Side-chain recognition between a minibinder and a bacterial transglutaminase-like protein

The binder covered a largely helical surface of its target, a bacterial transglutaminase-like domain-containing protein. Two stretches of the target chain formed the site, each presenting nonpolar side chains among charged and polar ones. All structures and outcomes described here were computed, and none was tested in the laboratory.

Target sequence: MKTYLEYAETLKTEGSDVIEIAKKIQAYINKNLVSEVYHPCSILESRFTPGEIAFALKMRSCGAVTNIASEMLRHIGYKVKKVHGTTPASPDHAWIKVEDSNKKWVSLDLSQEEMTDLKSHVEIADCAEWEEINDILLKTHLRFISESID

Starting binder, 91 residues: MIIVKLLRKLAKEGGPELEDRFKKIIKPLKDLRKLFGGEIDEIKDVRREREKKGKKPNKELEEMLKQREKAYKRIEDAIKEVKKMRREAQQ

The predicted pose of the binder on its target:
């Protein structure tokens, strides 16, 4: 079993409050992963890097954290969506939504060092997996281009 | 690719699980190559249809194509490099 999934299992017995579990996941990520220099190619690569590989490489990009955190929360029974959007600092950002005990979707960005509100995060799309988001965005963009006058 | 760069760094540390990690990354890299290959084909289809209609080359479309082709090549190189590192780890 993957080391981070073993840790996630310990959180399952500590309570049902997803926000408190997410804070512990965030702290675990901050302890075990290191930030890399931001790079457009590395953002794309990290989104499609399986969590096990990203963790072994200690990759702390927003895409890698999204993949690892999604795996951890899903492993202990939570419904999770991956989110593509923007922040003032990044035109290409990734985070998650998790369904809480009241069946409400809660937005979380566990690539940050602390739990914050996401007032300035702008959601563009969400799906269960990155391939779904990527396909929608590409096809939409190509449709605009194919129909443009020039 | 950043993944290959980080894998080389990890390879300097060694260890008995290293070969297994290299082996496990090959399929995701091949899947990623296939994804970019499909996107390249879709972009080229749009370019061809625009050409048939007499439209000028679209700058954004050409940039999208260049980026995907560059990524495709980098992924191909990464697969070769990971296979090489895996073989060396087995020796």
């Amino acid at each position: 079993m993957k080391t981070y999934l073993e840790y996630a299992e310990t959180l399952k017995t500590e309570g049902s409050d997803v926000i408190e579990i997410a804070k512990k996941i965030q702290a675990y990520i901050n302890k075990n992963l290191v930030s890399e220099v931001y790079h457009p190619c590395s953002i794309l690569e990290s989104r499609f890097t399986p969590g096990e590989i990203a963790f072994a490489l200690k990759m702390r990009s927003c895409g890698a954290v999204t993949n690892i955190a999604s795996e951890m929360l899903r492993h202990i029974g939570y419904k999770v969506k991956k989110v593509h959007g923007t922040t003032p600092a990044s035109p290409d950002h990734a985070w998650i939504k998790v369904e809480d005990s009241n069946k409400k979707w809660v937005s979380l960005d566990l690539s940050q060092e602390e739990m914050t509100d996401l007032k300035s995060h702008v959601e563009i799309a969400d799906c269960a997996e990155w391939e779904e988001i990527n396909d929608i965005l590409l096809k939409t963009h190509l449709r605009f281009i194919s129909e443009s006058i020039d | 690719m950043i993944i290959v760069k980080l894998l080389r760094k990890l390879a300097k540390e060694g260890g008995p699980e290293l070969e297994d990690r290299f082996k496990k990354i090959i399929k995701p890299l091949k899947d990623l190559r296939k994804l970019f290959g499909g996107e390249i084909d879709e972009i080229k289809d749009v370019r061809r249809e625009r050409e048939k209609k007499g439209k000028k080359p679209n700058k954004e479309l050409e940039e999208m194509l260049k980026q995907r082709e560059k990524a495709y090549k980098r992924i191909e190189d990464a697969i070769k490099e990971v296979k090489k590192m895996r073989r060396e780890a087995q020796q």

In the starting model, the binder's first helix and the early part of its second lay over the target stretch containing F48, P50, I53 and L57. The rest of the second helix, the following loop and the third helix met the target from N134 to D150. Each step below was made on the best design so far, called the reference, and compared with it. The starting binder was the first reference.

In step 1, the binder bearing R50E/N58L was predicted to underperform the reference. Binder R50, in the second helix, had formed a salt bridge with target D150 and hydrogen bonds to S148 and the backbone of I145, while loop residue N58 rested against I145. The variant could not be placed reliably. Glutamate would probably repel D150, although the cost could not be divided between the substitutions.

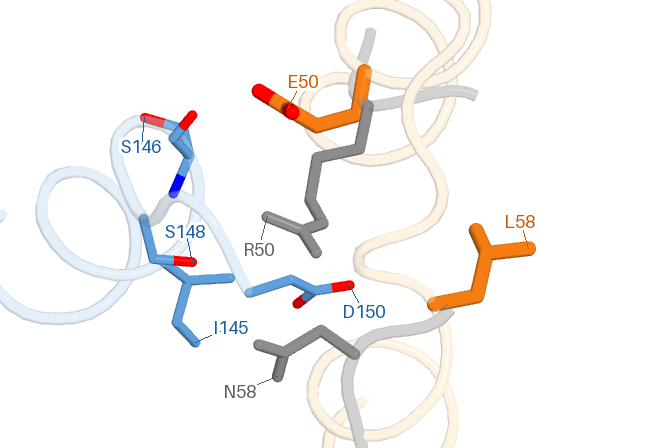
R50E/N58L near target I145, S148 and D150, with old side chains in gray, new ones in orange and target residues in blue. Only one of the repeated predictions is pictured each time, with dashes for its possible hydrogen bonds; only those that persist from model to model count as bonds in the text.

In the E39Q/R74F variant of step 2, modelled recognition of the target was poorer than in the reference. Binder E39, in the second helix, had hydrogen-bonded to target N134 and lain against L138; R74, in the third, only grazed target C41 and E45. No dependable binding geometry emerged. Both substitutions removed a charge, and either could have mattered.

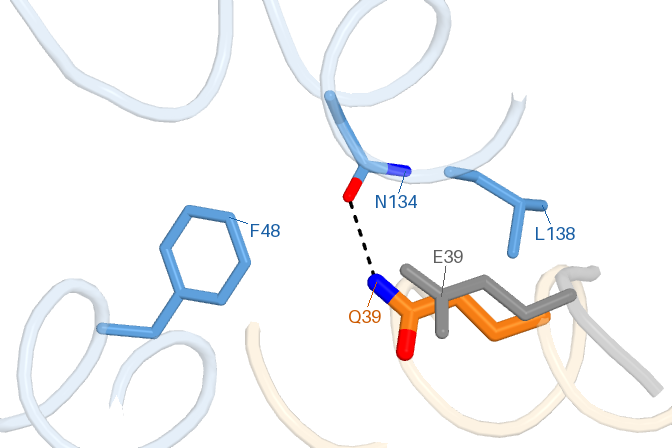
E39Q beside target F48, N134 and L138.

In step 3, E42L/K56Y was predicted to disfavor binding. Binder E42, in the second helix, had paired with target K139 while lying near the like charge of D135. Leucine would remove the attraction along with the repulsion, perhaps a poor exchange. Binder K56, in the loop, had bonded to target D150 through its backbone, and with the variant's placement uncertain, the effect of tyrosine remained unexplained.

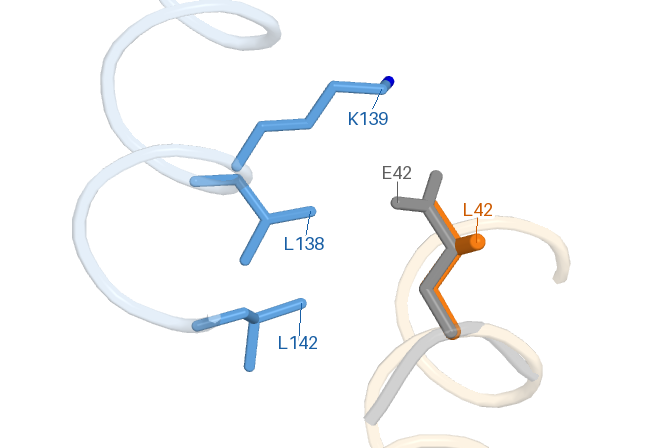
E42L beside target L138, K139 and L142.

The binder bearing L6V/P57M, in step 4, performed like the reference in the prediction and was not carried forward. In the first helix, the smaller valine still reached target L57, and binder loop position 57 made no persistent contact as either proline or methionine. Binder L7 lost touch with target L57, and binder R21 with target A56, without evident net cost.

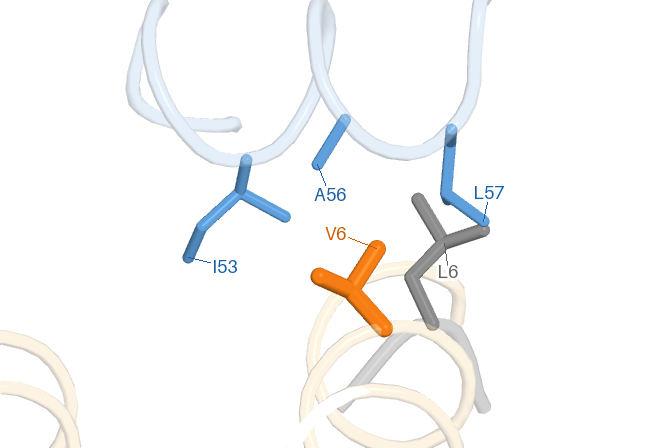
L6V with target I53, A56 and L57.

In the K56Q/L61I variant of step 5, predicted recognition was poorer than in the reference. Glutamine could in principle have kept the backbone hydrogen bond from binder K56 to target D150. Binder L61, in the third helix, had leaned on target I145, and isoleucine, which branches nearer the backbone, may have fitted less well. The complex was too uncertain to confirm this.

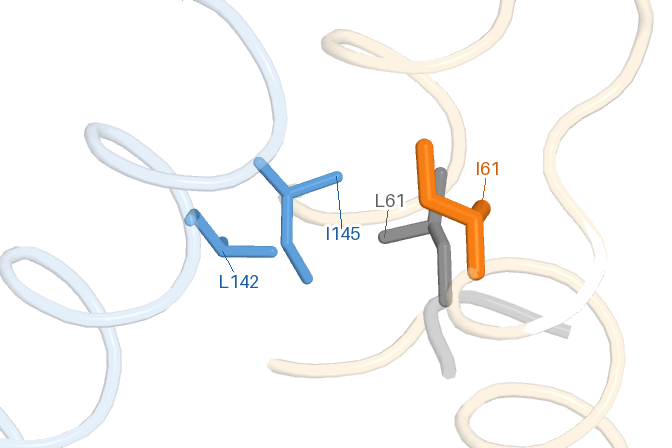
L61I next to target L142 and I145.

In step 6, R50W/L61F was computed to disfavor binding. Tryptophan could not reproduce the salt bridge from binder R50 to target D150, and phenylalanine put a rigid ring where binder L61 had met target I145. Lost charge pairing and altered shape were both plausible causes, but the variant had no well-defined position on the target.

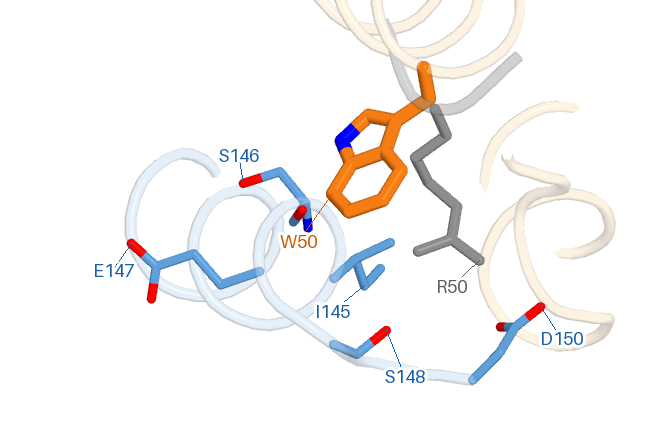
R50W with target I145, S146, E147, S148 and D150.

The binder bearing M1G/L7P, in step 7, was expected to underperform the reference. Binder M1, at the chain's start, had touched target E45, and L7, in the first helix, had met target L57. No reliable complex was obtained. Glycine has no side chain to offer, and proline, lacking a backbone amide hydrogen, may have disrupted the helix.

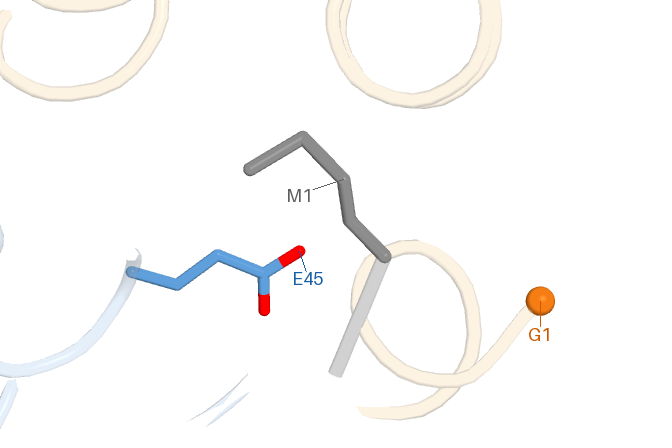
M1G beside target E45.

In the M1Y/E42D variant of step 8, computed recognition fell below that of the reference. Tyrosine replaced the flexible methionine beside target E45, and aspartate shortened the binder side chain that had reached target K139. The new contacts could not be established, but the salt bridge may have needed glutamate's length as well as its charge.

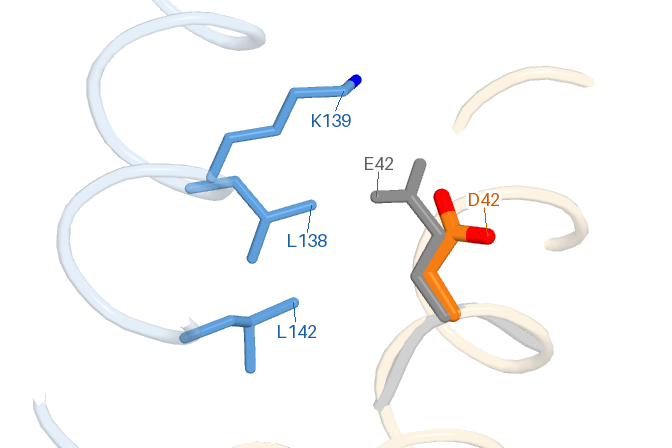
E42D near target L138, K139 and L142.

In step 9, E39D/L61V was predicted to work against binding. Each substitution kept its chemical class but shortened a binder side chain, one facing target N134 and L138, the other facing target I145. The variant found no convincing placement. Isoleucine, phenylalanine and valine at position 61 had now all appeared in poorer variants, suggesting a preference for leucine's shape, though none was tested alone.

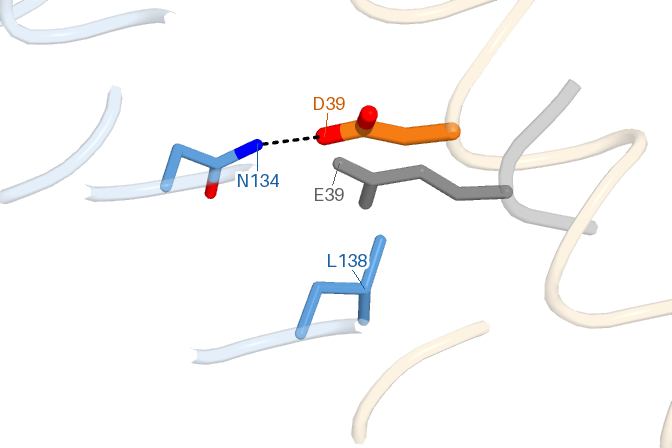
E39D with target N134 and L138.

The binder bearing L7Y/R50Y, in step 10, underperformed the reference in the calculation. Tyrosines replaced the binder leucine against target L57 and the arginine paired with target D150, and the binding geometry was left unresolved. Like glutamate and tryptophan before it, tyrosine at position 50 lacked a positive charge, a possible common cause.

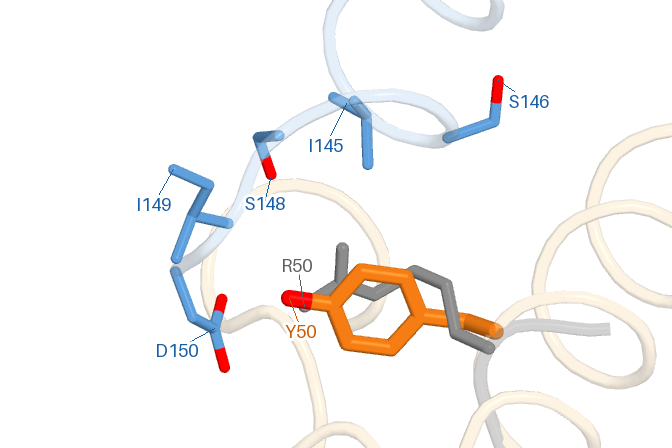
R50Y among target I145, S146, S148, I149 and D150.

In the L10G/R68H variant of step 11, recognition was predicted to be poorer than in the reference. Binder L10, in the first helix, had only brushed target A56 and L57, as had R68, in the third, target L138. Such marginal contacts did not explain the result, and the variant's own were uncertain. Glycine may have destabilized the first helix.

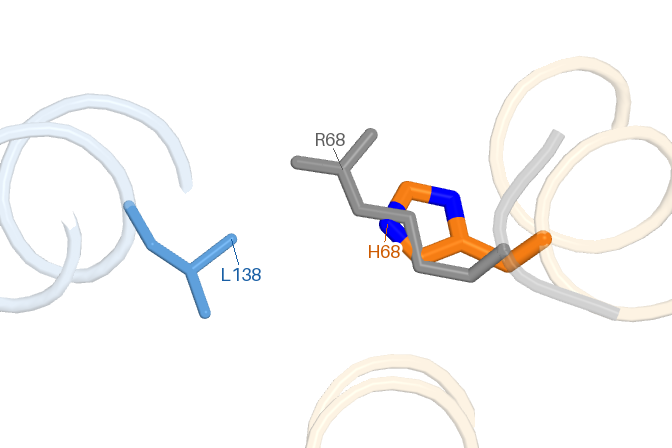
R68H next to target L138.

In step 12, K24L/P28F within the binder's second helix was predicted to favor binding strongly. Binder K24 had formed a salt bridge with target E52, whereas leucine lay against both E52 and I53. Binder P28 had met only target P50, whereas phenylalanine spread across F48, T49, P50 and I53. Binder I3 and I25 also gained contact with target L57. Covering this largely nonpolar patch probably outweighed the lost ion pair, and removing a proline may have steadied the helix. Neither substitution was isolated, and both were carried forward in the new reference.

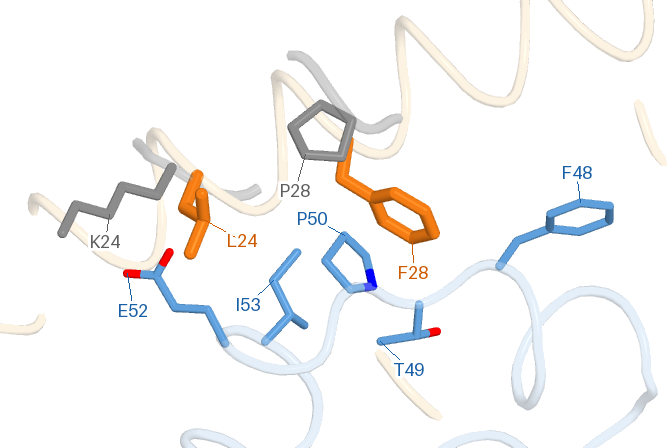
K24L/P28F with target F48, T49, P50, E52 and I53.

The binder bearing L32Y/M64N, in step 13, was predicted to underperform this new reference. In the second helix, tyrosine kept the contacts of L32 with target L44 and F48 and added a hydrogen bond to the backbone of E45, a target residue that binder I3 now also touched. In the third helix, however, M64 had covered target H141 and L142, while asparagine scarcely reached H141, and binder E60 lost contact with target I145. The loss of nonpolar contact there may have outweighed the gains.

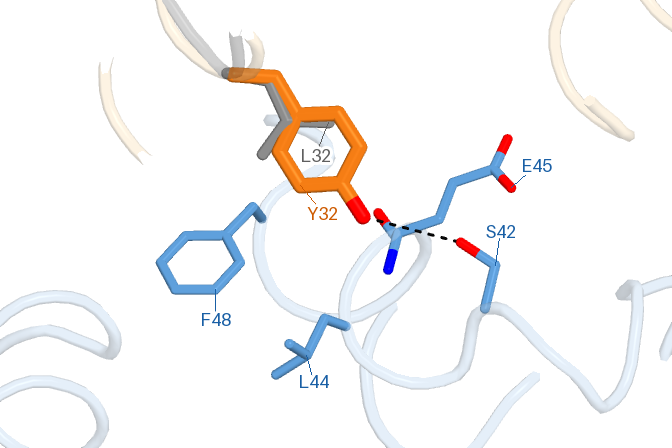
L32Y beside target S42, L44, E45 and F48.

In the M1R/R21L variant of step 14, modelled recognition was far poorer than in the reference. Binder M1 had rested against target E45, and R21, in the second helix, against target A56. Arginine near a glutamate and leucine near an alanine both looked chemically reasonable, yet the variant could not be positioned with any assurance. The contacts did not account for so large a decline.

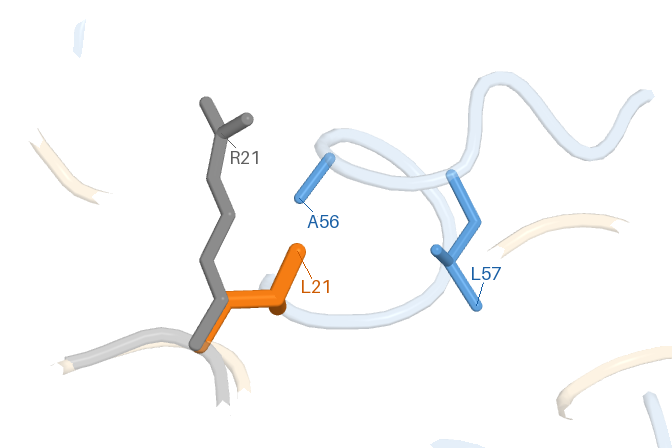
R21L near target A56 and L57.

In step 15, R21L/L35Y within the second helix was computed to favor binding by a wide margin. Binder L21 kept the contact that arginine had made with target A56. Binder L35 had only skimmed target F48, E131 and N134, whereas tyrosine lay against F48, E131 and D135 and hydrogen-bonded to N134 and D135. A ring tipped with a hydroxyl seemed well suited to this border between nonpolar and polar surface. Binder L6 also gained contact with target H39, and binder E39 replaced E42 as the like charge near target D135. The contacts pointed to L35Y as the main contributor, and the presence of R21L here cast suspicion on M1R in the previous step, but neither inference was tested singly. Both R21L and L35Y entered the reference.

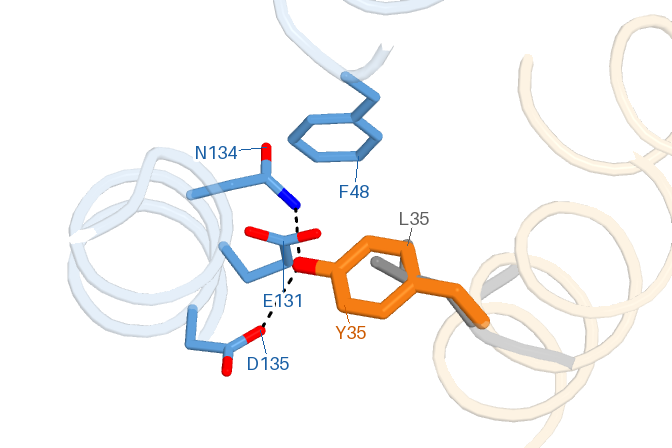
L35Y among target F48, E131, N134 and D135.

The binder bearing E39D/R74F, in step 16, was predicted to underperform that reference. Aspartate retained the contacts of binder E39 with target N134 and L138 and remained near the like charge of D135. Binder R74 had by now come to lie against target L44 and pair with E45, whereas phenylalanine made no lasting contact. Binder L6 also lost target H39, and binder R50 its hydrogen bond to target S148. The missing salt bridge was a plausible cause, although the shorter acid may have contributed.

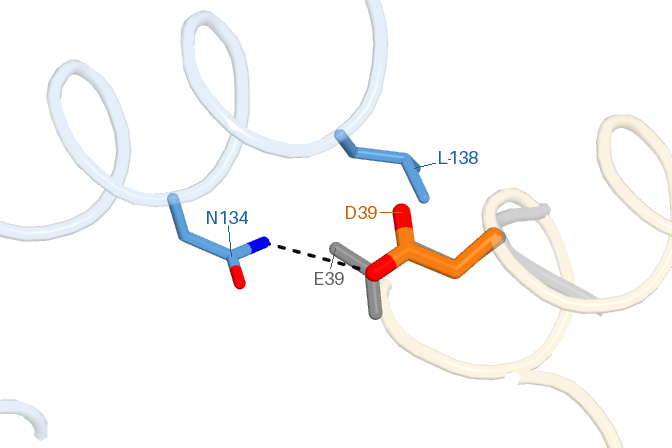
E39D beside target N134 and L138.

The best design in the series was that of step 15, which carried R21L/K24L/P28F/L35Y. It ranked far above the starting binder, and its interface was predicted with confidence.

Final binder: MIIVKLLRKLAKEGGPELEDLFKLIIKFLKDLRKYFGGEIDEIKDVRREREKKGKKPNKELEEMLKQREKAYKRIEDAIKEVKKMRREAQQ

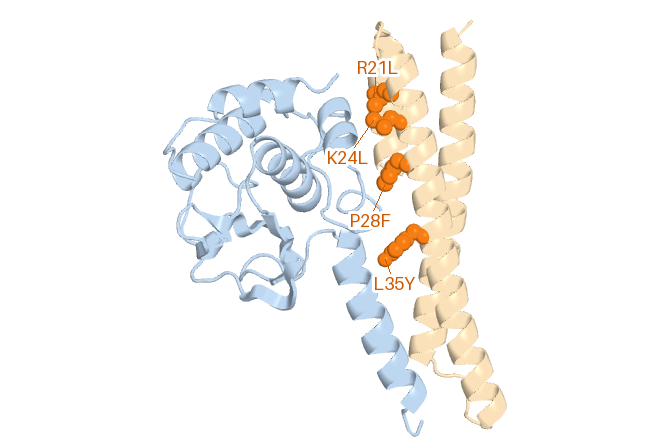
The whole final complex, with the target in pale blue, the binder in pale orange and the side chains that differ from the start as orange spheres.

Against this target, the predictions favored a second helix whose chemistry followed the surface beneath it. Leucine at binder position 24 and phenylalanine at 28, flanked by L21, I25 and L32, covered the largely nonpolar patch from target F48 to L57, with help from I3, L6 and L7 of the first helix. Tyrosine at 35 joined that patch to target N134 and D135. Farther along, the favored binder kept E39 for its hydrogen bond to target N134, E42 opposite target K139, and R50 opposite target D150. Its third helix offered nonpolar L61 and M64 to target H141, L142 and I145, and positive R74 to target E45.

The predictions disfavored variants that removed those charges, shortened the acids, reshaped binder L61, made position 64 small and polar, replaced M1, or put proline or glycine into the first helix. Because every substitution came with a partner, these preferences were inferences from pairs. Taken together, the models favored fuller coverage of the nonpolar patch and hydrogen bonding at its edge, with the charge pairs to target E45, K139 and D150 left intact.